Remodelling a nanobody interface on CheW

A proline in a surface loop was the landmark of this site on CheW, the coupling protein of bacterial chemotaxis. The site also took in largely hydrophobic strand and helix residues and several acidic side chains. All structures and binding effects described here were computed, not measured.

The target sequence was: MQLCTFKLGDYFFGVDVEKVQEVIRHQEMTRIPLAKKEIRGLINLRGQIVTAVDLRLLLGLSKFSDSDEPMNIIICDDDGAVSFQVDEIGDVLDVDESSFEYPPETLKGIARELIQGAYKLTDRLLLVLDADKAVEVTA

The starting nanobody, numbered sequentially rather than by an antibody scheme, was: QLQLVESGGGLVQAGGSLRLSCTASGSLDLMGWFRQGPGKEREFVAVINLDDGSTYYVDSVKGRFTISRDNAKNTLYLQMNSLKSEDTAVYYCAAILLNRPLRQYWGKGTRVTVSS

This is the structural model for those sequences.
């Protein structure tokens, strides 16, 4: 399994690379007044309109500020594309399913329901974002 | 799937009026209108929150355009008065579903042309 890795604050995450359309730098956004606070705006990606989501806030972390310029991970499925905004992009990693663990019970201050599991790496814990659940978050 | 169908576009003289309609299905959180003028990016026009009825407009249309909804018909309207040539655009209906709040859905658009 290959994971597209990224950072959110002090956390190290991965998402299934097969769900990623592309990774892009910060883009200008069209505001959507009255939208939920997790929605930062709309990105026009070569004519494709993509909702930009503050992934920090979605996971229960401190939201991005207006002066931040997060990177964008474009998640694509049959219903369209969503951008998850993140602090930094990492490498694509191959992970062994035998190293899979359920999220630690000590993982506090983050929305555990959106974390599929974890992999222990040599020097850190790699959390796996459940992209399907993340795009389906309801109020 | 959610389907959004716009209607009511056409050719109108400057200073005239048009009423756009958009029918939608599903349990919706927000609905709104966007437009794309010739050679321009798609821009926000108006939005309505379907729970509390609050509205927001881009400054260039305040006082001239009114967004409203008929819940019984599940239809969104945009009443456009005092039309100007710069209002010429393809107008798109957009919606956010309550069960998919991170996604927007778009209609195919309806063309509005304002002639002098």
């Amino acid at each position: 399994m290959q994971l597209c890795t990224f950072k959110l604050g002090d956390y190290f995450f991965g998402v299934d690379v097969e769900k990623v359309q592309e990774v892009i730098r910060h883009q200008e956004m069209t505001r959507i007044p009255l939208a939920k606070k997790e929605i930062r705006g709309l990105i026009n990606l070569r004519g494709q309109i993509v909702t930009a989501v503050d992934l920090r806030l979605l996971l229960g972390l401190s939201k991005f500020s207006d002066s931040d310029e997060p990177m964008n991970i474009i998640i694509c499925d049959d219903d369209g594309a969503v951008s998850f905004q993140v602090d930094e992009i990492g490498d694509v990693l191959d992970v062994d399913e035998s190293s899979f663990e359920y999220p630690p019970e000590t993982l506090k201050g983050i929305a555990r329901e959106l974390i599929q599991g974890a992999y222990k790496l040599t020097d850190r814990l790699l959390l796996v974002l459940d992209a399907d659940k993340a795009v389906e978050v309801t109020a | 799937q959610l389907q959004l169908v716009e209607s009511g576009g056409g050719l109108v003289q400057a200073g005239g009026s048009l009423r756009l309609s958009c029918t939608a299905s599903g349990s919706l959180d927000l609905m709104g209108w966007f437009r794309q003028g010739p050679g321009k990016e798609r821009e926000f026009v108006a939005v309505i929150n379907l729970d509390d009825g609050s509205t927001y407009y881009v400054d260039s249309v305040k006082g001239r355009f009114t967004i409203s909804r008929d819940n019984a018909k599940n239809t969104l309207y945009l009443q456009m008065n005092s039309l100007k040539s710069e209002d010429t655009a393809v107008y798109y209906c957009a919606a956010i579903l309550l069960n998919r709040p991170l996604r927007q859905y778009w209609g195919k658009g309806t063309r509005v042309t304002v002639s002098s």

Initially, binder Phe44, Val47 and Tyr56 gathered around that proline, target Pro33, while binder residues 100 to 106 ran across the hydrophobic surface and its acidic edge. A script made each candidate by substitution in the template, meaning the best design so far.

The first candidate, p.Arg100Gly, removed an arginine that formed salt bridges with target Asp79 and Glu136. Carrying it, the binder was predicted to bind worse than the template. It could not be placed reliably, perhaps because glycine gave up both reach and charge while loosening the loop.

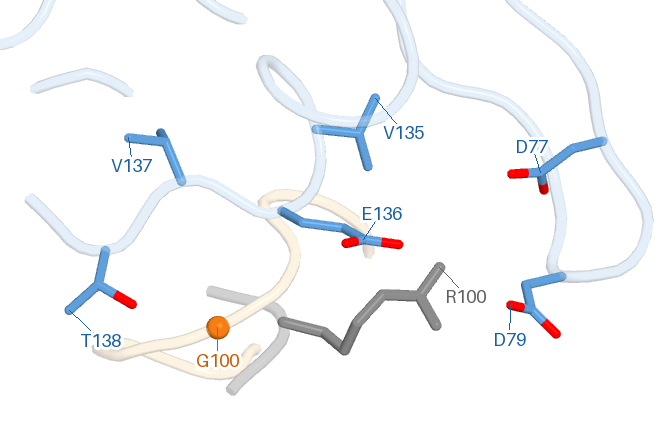
The p.Arg100Gly site near target Asp79 and Glu136, with the old side chain gray, the new residue orange and target residues blue. These views use one predicted model apiece and draw its polar contacts as dashes; the text follows the consensus of the predictions, so the two can differ.

Binder Arg103, changed in p.Arg103Thr, paired with target Asp77 and lay against Val82 and Val135. For this variant, binding was expected to be weaker than the template's. No dependable pose emerged; threonine was probably too short to span the acid and the valines.

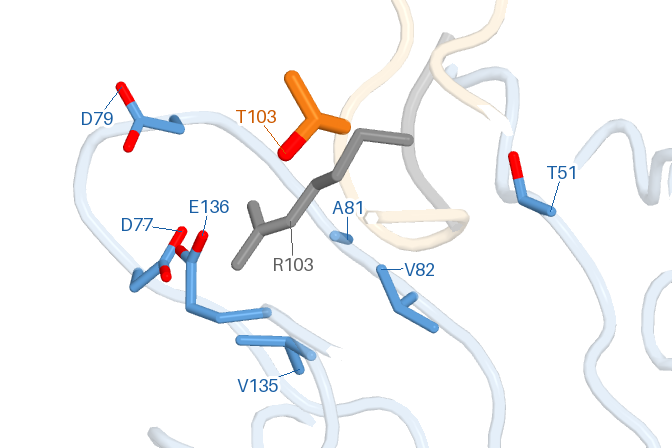
The p.Arg103Thr variant overlaid on the earlier pose, with target Asp77, Val82 and Val135.

With p.Arg100Lys, another base replaced the arginine bridging target Asp79 and Glu136. According to the model, this likely had no effect on binding, and arginine stayed. Lysine rested against Glu136 without either salt bridge, suggesting that a long, positive side chain mattered more than those particular pairings.

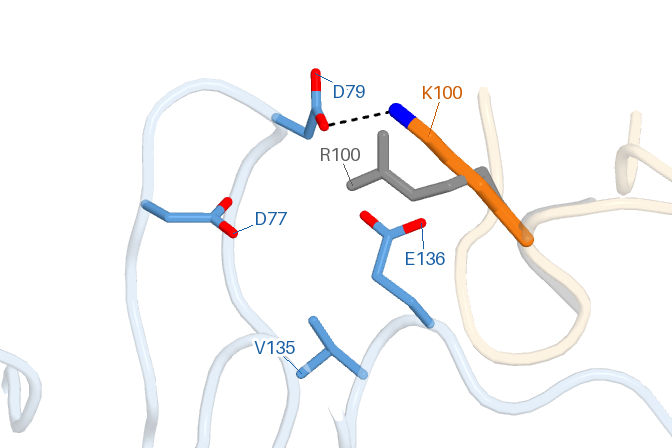
The p.Arg100Lys site beside target Asp77, Asp79 and Glu136.

The next candidate combined p.Asn49Gln, p.Arg100Lys, p.Leu102Asp and p.Tyr105Val. Binder Asn49 had grazed target Leu34, Arg100 held its salt bridges, Leu102 sat against target Val53, Leu58 and Val135, and Tyr105 had no consistent partner. With these changes, the binder was predicted to bind worse. Its placement was uncertain. A carboxylate among hydrophobic residues was the obvious suspect, although it was never tested alone.

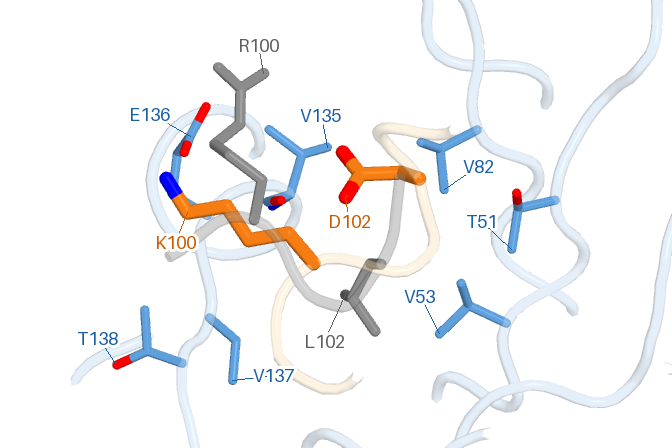
Substitutions p.Leu102Asp and p.Arg100Lys overlaid on the earlier pose, with target Val53, Val135 and Glu136.

In p.Arg103Tyr, a phenol replaced the side chain that paired with target Asp77. Expected binding was on par with that of the template, which was kept. Tyrosine hydrogen-bonded to Asp77 and lay along target Asp79 through Val82 and Val135, while binder Arg100 picked up a salt bridge to Asp77. These gains plausibly offset the lost charge.

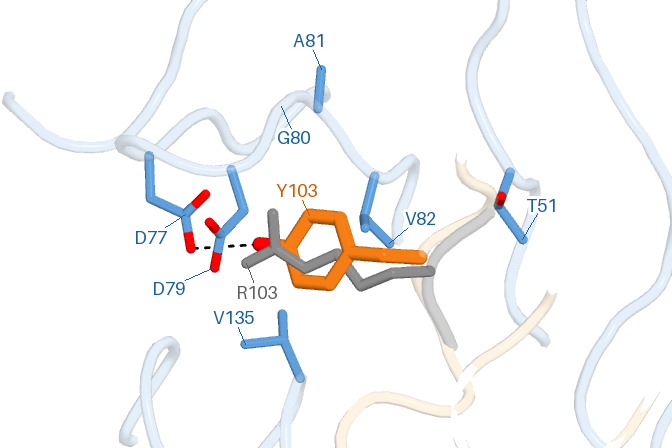
The p.Arg103Tyr site with target Asp77, Gly80, Ala81 and Val82.

The substitution p.Tyr56Arg exchanged a ring resting on target Pro33 and Leu34. The model indicated that it likely enhanced binding, and this candidate became the template. Arginine covered the same residues, as its long aliphatic stem allows, so the contacts did not explain the gain.

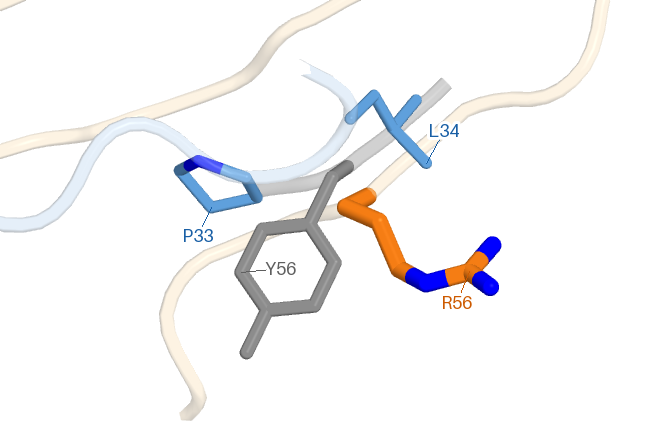
The p.Tyr56Arg site against target Pro33 and Leu34.

Nearby, p.Ser54Leu enlarged a serine that only brushed target Leu34. Carrying leucine, the binder was predicted to bind worse than the template. The new side chain did settle against Leu34, but contacts shifted elsewhere, with binder Leu102 trading target Leu58 for Ile39. The local gain may have altered how the whole nanobody sat.

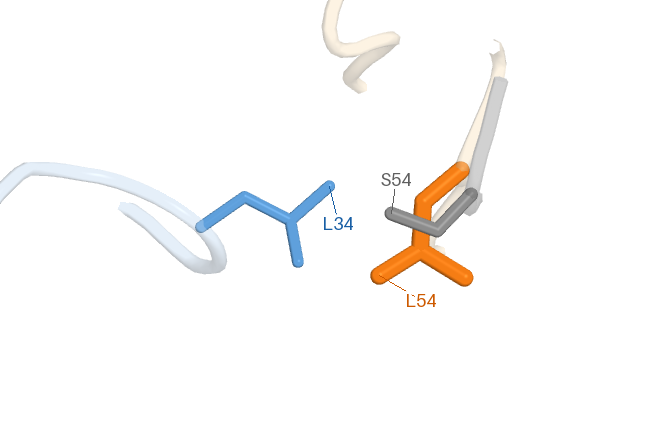
The p.Ser54Leu site beside target Leu34.

Then came p.Leu28Ile, p.Arg56Tyr, p.Leu98Ile and p.Gln104Lys together. Binder Leu28 had no regular contact, Arg56 covered target Pro33 and Leu34, Leu98 grazed target Thr138, and Gln104 lightly met target Ile32, Leu42 and Thr51. Binding was expected to be far weaker, and no trustworthy pose was found. Undoing Arg56 and bringing a charge near hydrophobic residues could both have contributed.

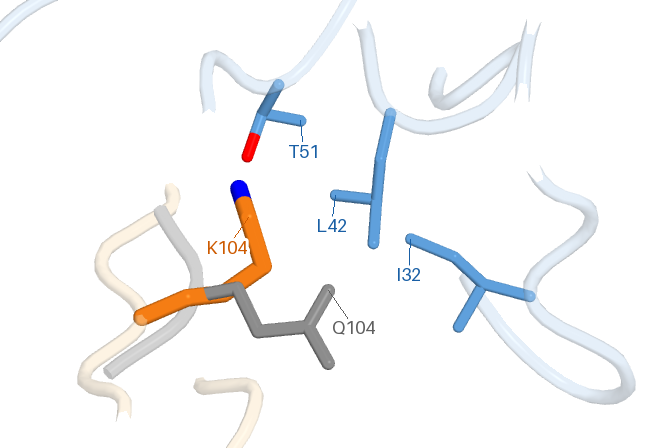
Substitution p.Gln104Lys overlaid on the earlier pose, with target Ile32, Leu42 and Thr51.

Another candidate joined p.Ser54Met, p.Thr55Ser, p.Arg56Leu and p.Arg103Asn. Binder Ser54 and Thr55 had skimmed target Leu34, Arg56 lay on the proline loop, and Arg103 reached target Asp77, Val82 and Val135. By the model's account, the set likely diminished binding greatly. The pose was unresolved. Shortening residue 103 recalled the threonine candidate, but its share could not be separated.

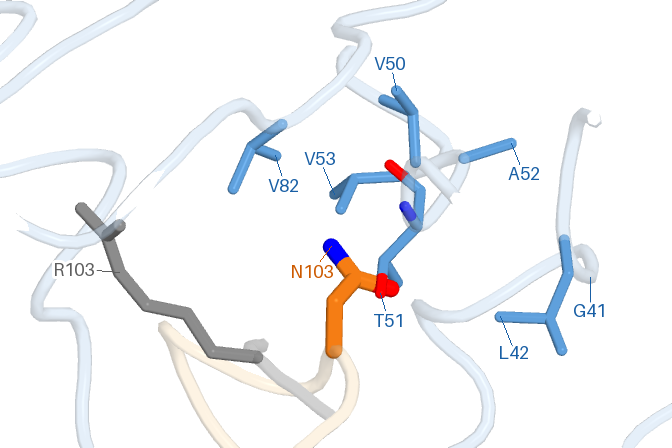
Substitution p.Arg103Asn overlaid on the earlier pose, with target Thr51, Val53 and Val82.

In p.Val47Tyr, a large ring replaced a valine nestled against target Pro33 and Leu34. With it, the binder was predicted to bind far worse. No convincing complex formed in the model, possibly because this close-fitting spot had no room for tyrosine.

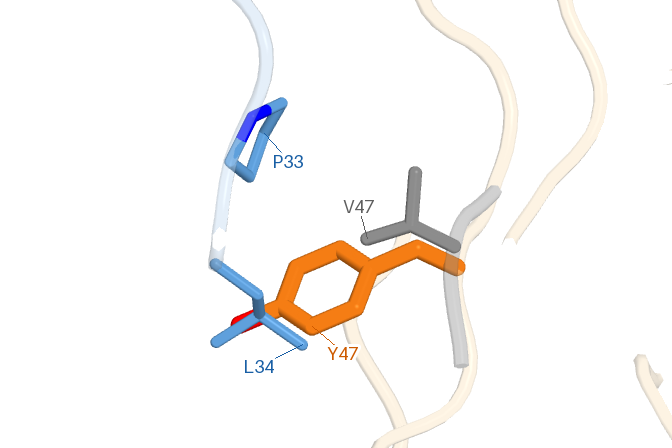
The p.Val47Tyr variant overlaid on the earlier pose, with target Pro33 and Leu34.

The following candidate carried p.Arg56Tyr, p.Leu97Pro, p.Arg100Ser and p.Arg103Lys. Binder Leu97 had no stable partner, whereas Arg56 met the proline loop and Arg100 and Arg103 engaged the target's acids. Binding was expected to be weaker than the template's. Tyr56 kept the loop contacts and Lys103 the bridge to target Asp77, but neither Pro97 nor Ser100 engaged CheW, and binder Pro101 lost target Lys36 and Val137. Losing Arg56 and Arg100 probably contributed.

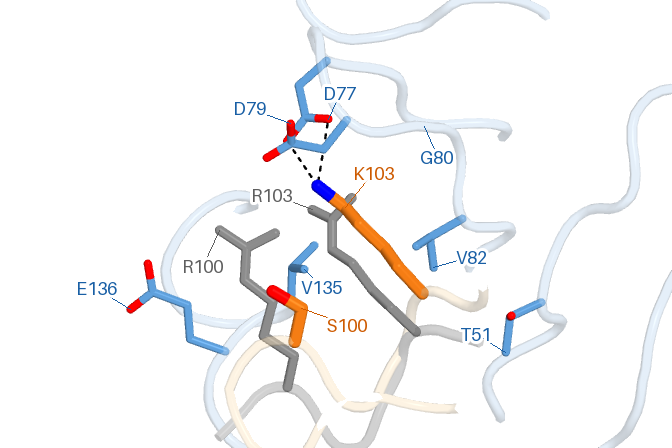
Substitutions p.Arg103Lys and p.Arg100Ser with target Asp77, Asp79 and Glu136.

Next, p.Leu102Tyr changed the leucine lying on target Val53, Leu58 and Val135. In the model, this likely enhanced binding greatly, and it was carried forward. Tyrosine contacted target Ile39, Thr51, Val53 and Val82, with a backbone hydrogen bond to Thr51. Binder Ile96 and Leu98 also gained packing, although binder Glu41 lost its hydrogen bond to target Asn44. The ring apparently filled this broad hydrophobic surface better.

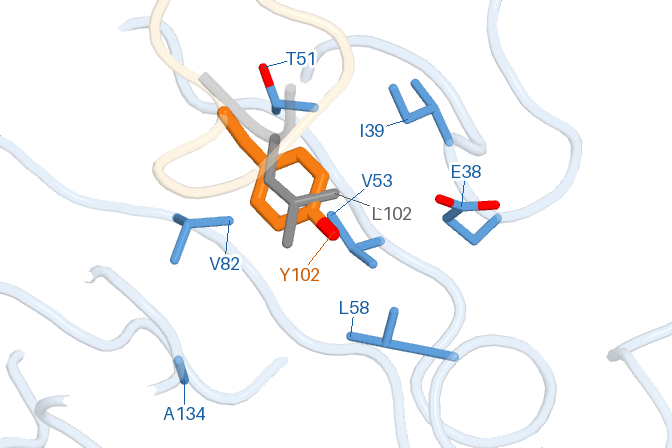
The p.Leu102Tyr site among target Ile39, Thr51, Val53 and Val82.

On this template, p.Arg103Phe replaced an arginine that paired with target Asp77 and touched Gly80. Carrying it, the binder was predicted to bind far worse. Phenylalanine met only target Asp79, and binder Asn99 and Arg100 lost polar links to target Lys36 and Glu113. Here the ring seemed to sacrifice the salt bridge without finding hydrophobic packing in return.

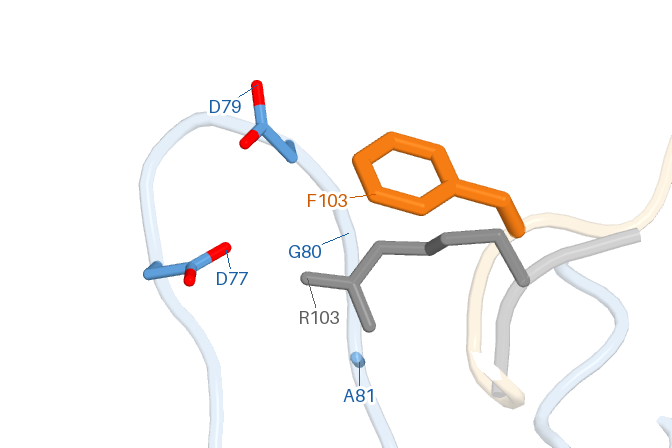
The p.Arg103Phe site with target Asp77, Asp79, Gly80 and Ala81.

Binder Arg100, shortened in p.Arg100Ser, now bridged to target Glu113, hydrogen-bonded to the Lys133 backbone and leaned on Leu114, Ala134 and Thr138. For the serine variant, weaker binding was expected. Serine made no lasting contact, and binder Pro101 lost target Val137, again suggesting that position 100 needed reach and probably charge.

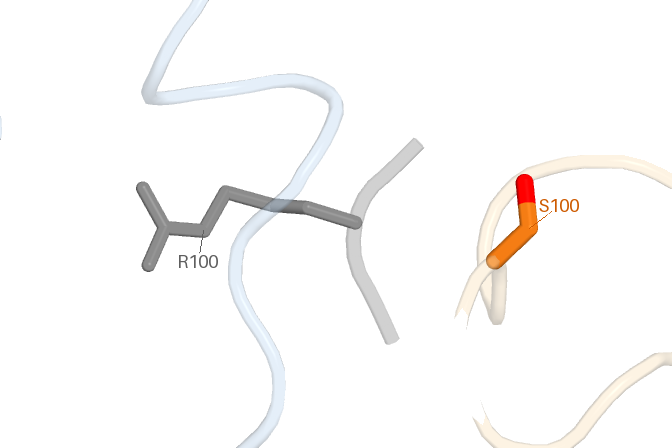
The p.Arg100Ser site, with the old binder overlaid on the new pose and no target residue near enough to draw.

A further candidate grouped p.Ser54Ala, p.Arg56Leu, p.Leu98Gln and p.Pro101Leu. Binder Ser54 and Arg56 faced the proline loop, Leu98 touched target Ala35, Lys36 and Ile39, and Pro101 touched target Val135 and Val137. The model suggested that the combination likely diminished binding. Gln98 and Leu101 added hydrogen bonds to the target backbone at Lys36 and Val135, but binder Asn99 lost its bond to Lys36 and Arg100 its bridge to target Glu113. Those losses, or the removal of Arg56, may have outweighed the additions.

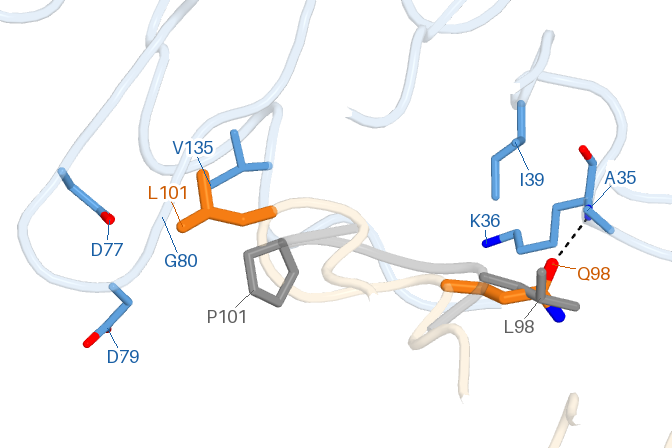
Substitutions p.Leu98Gln and p.Pro101Leu with target Ala35, Lys36, Ile39 and Val135.

The substitutions p.Leu97Gly, p.Asn99Ser, p.Arg103Phe and p.Gln104Ile arrived together. Binder Leu97 had no persistent contact, Asn99 bonded to target Lys36, Arg103 paired with target Asp77, and Gln104 lay on target Leu42 and Ile49. Carrying them, the binder was predicted to bind better, and it became the template. Ser99 made a backbone-to-backbone hydrogen bond with target Val137, Ile104 met target Leu42 and Thr51, and Gly97 stayed unengaged. Phe103 now lay across target Asp77, Gly80, Ala81, Val82 and Val135. Its altered neighbours presumably let the ring reach a surface it had missed before, so no single substitution earned the credit.

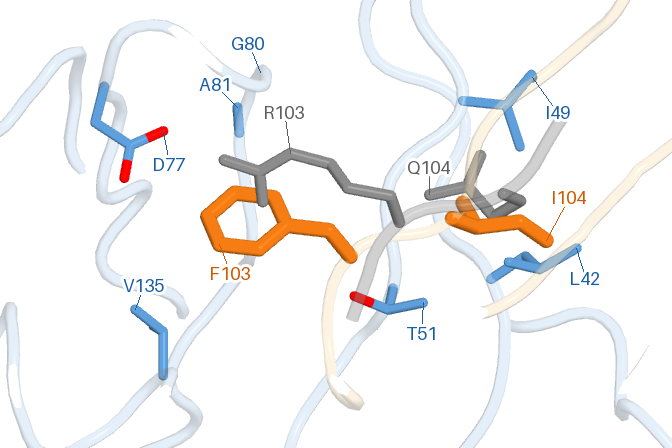
Substitutions p.Arg103Phe and p.Gln104Ile with target Leu42, Thr51, Asp77 and Val135.

Another set comprised p.Arg56Tyr, p.Leu98Ala, p.Tyr102Leu and p.Phe103Arg. Binder Arg56 covered the proline loop, Leu98 grazed target Val137, Tyr102 spanned target Glu38, Ile39, Val53, Leu58 and Val135, and Phe103 occupied its new patch. Binding was expected to be far weaker than the template's. Leu102 covered less of the target, and although Arg103 regained the Asp77 bridge, binder Trp106 lost its hydrogen bond to the target Ile49 backbone. Reversing earlier gains at 56 and 102 probably explained part of the drop.

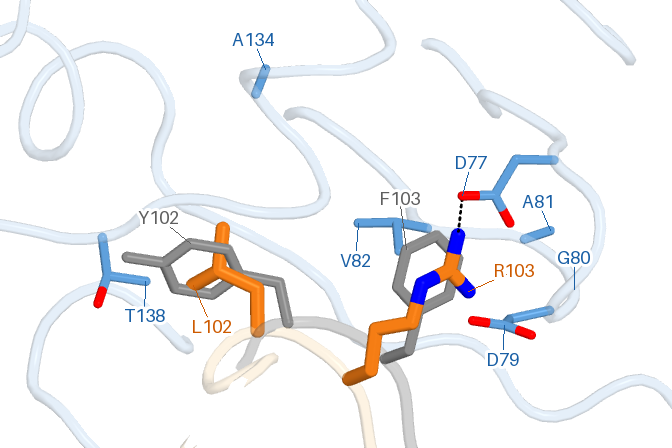
Substitutions p.Tyr102Leu and p.Phe103Arg with target Asp77, Asp79 and Val82.

With p.Phe103Glu, an acid replaced the ring lying between target Asp77, Val82 and Val135. From the model, this likely diminished binding sharply. The nanobody shifted, leaving Glu103 just brushing target Leu42 and binder Glu41 near the like-charged target Glu28. Lost packing and repulsion from target Asp77 and Asp79 were the probable causes.

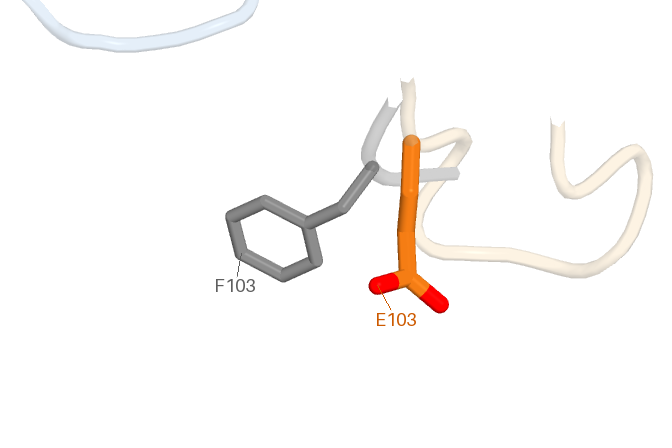
The p.Phe103Glu site, with the old binder overlaid on the new pose and no target residue within drawing range.

The best design overall carried p.Tyr56Arg, p.Leu97Gly, p.Asn99Ser, p.Leu102Tyr, p.Arg103Phe and p.Gln104Ile. Its interface was modelled with confidence, and it was predicted to bind far better than the starting nanobody.

Its sequence was: QLQLVESGGGLVQAGGSLRLSCTASGSLDLMGWFRQGPGKEREFVAVINLDDGSTRYVDSVKGRFTISRDNAKNTLYLQMNSLKSEDTAVYYCAAIGLSRPYFIYWGKGTRVTVSS

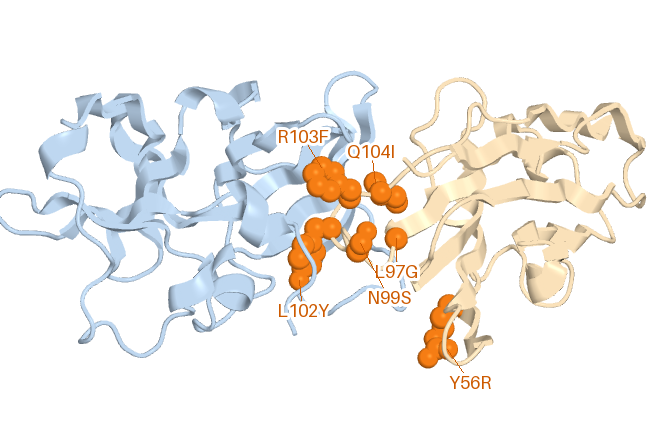
The whole final complex, with CheW pale blue, the binder pale orange and side chains that differ from the start as orange spheres.

The predictions favored a binder whose residues 100 to 106 covered CheW's hydrophobic surface while bringing positive charge to its acidic edge. Position 100 did best with a long basic side chain, and position 102 with tyrosine against target Ile39 and Val53. Position 103 appeared to need a large residue that either bonded to target Asp77 or reached Val82 and Val135. Arginine and tyrosine were comparable there, while phenylalanine was favored only alongside Gly97, Ser99 and Ile104. Binder Ile104 and Trp106 completed the cover around target Leu42.

At target Pro33 and Leu34, the predictions favored a compact valine at binder position 47, arginine at 56 and serine over leucine at 54. They argued against extra bulk at 47, short side chains at 100 or 103, and an acid at 103 or, less certainly, at 102.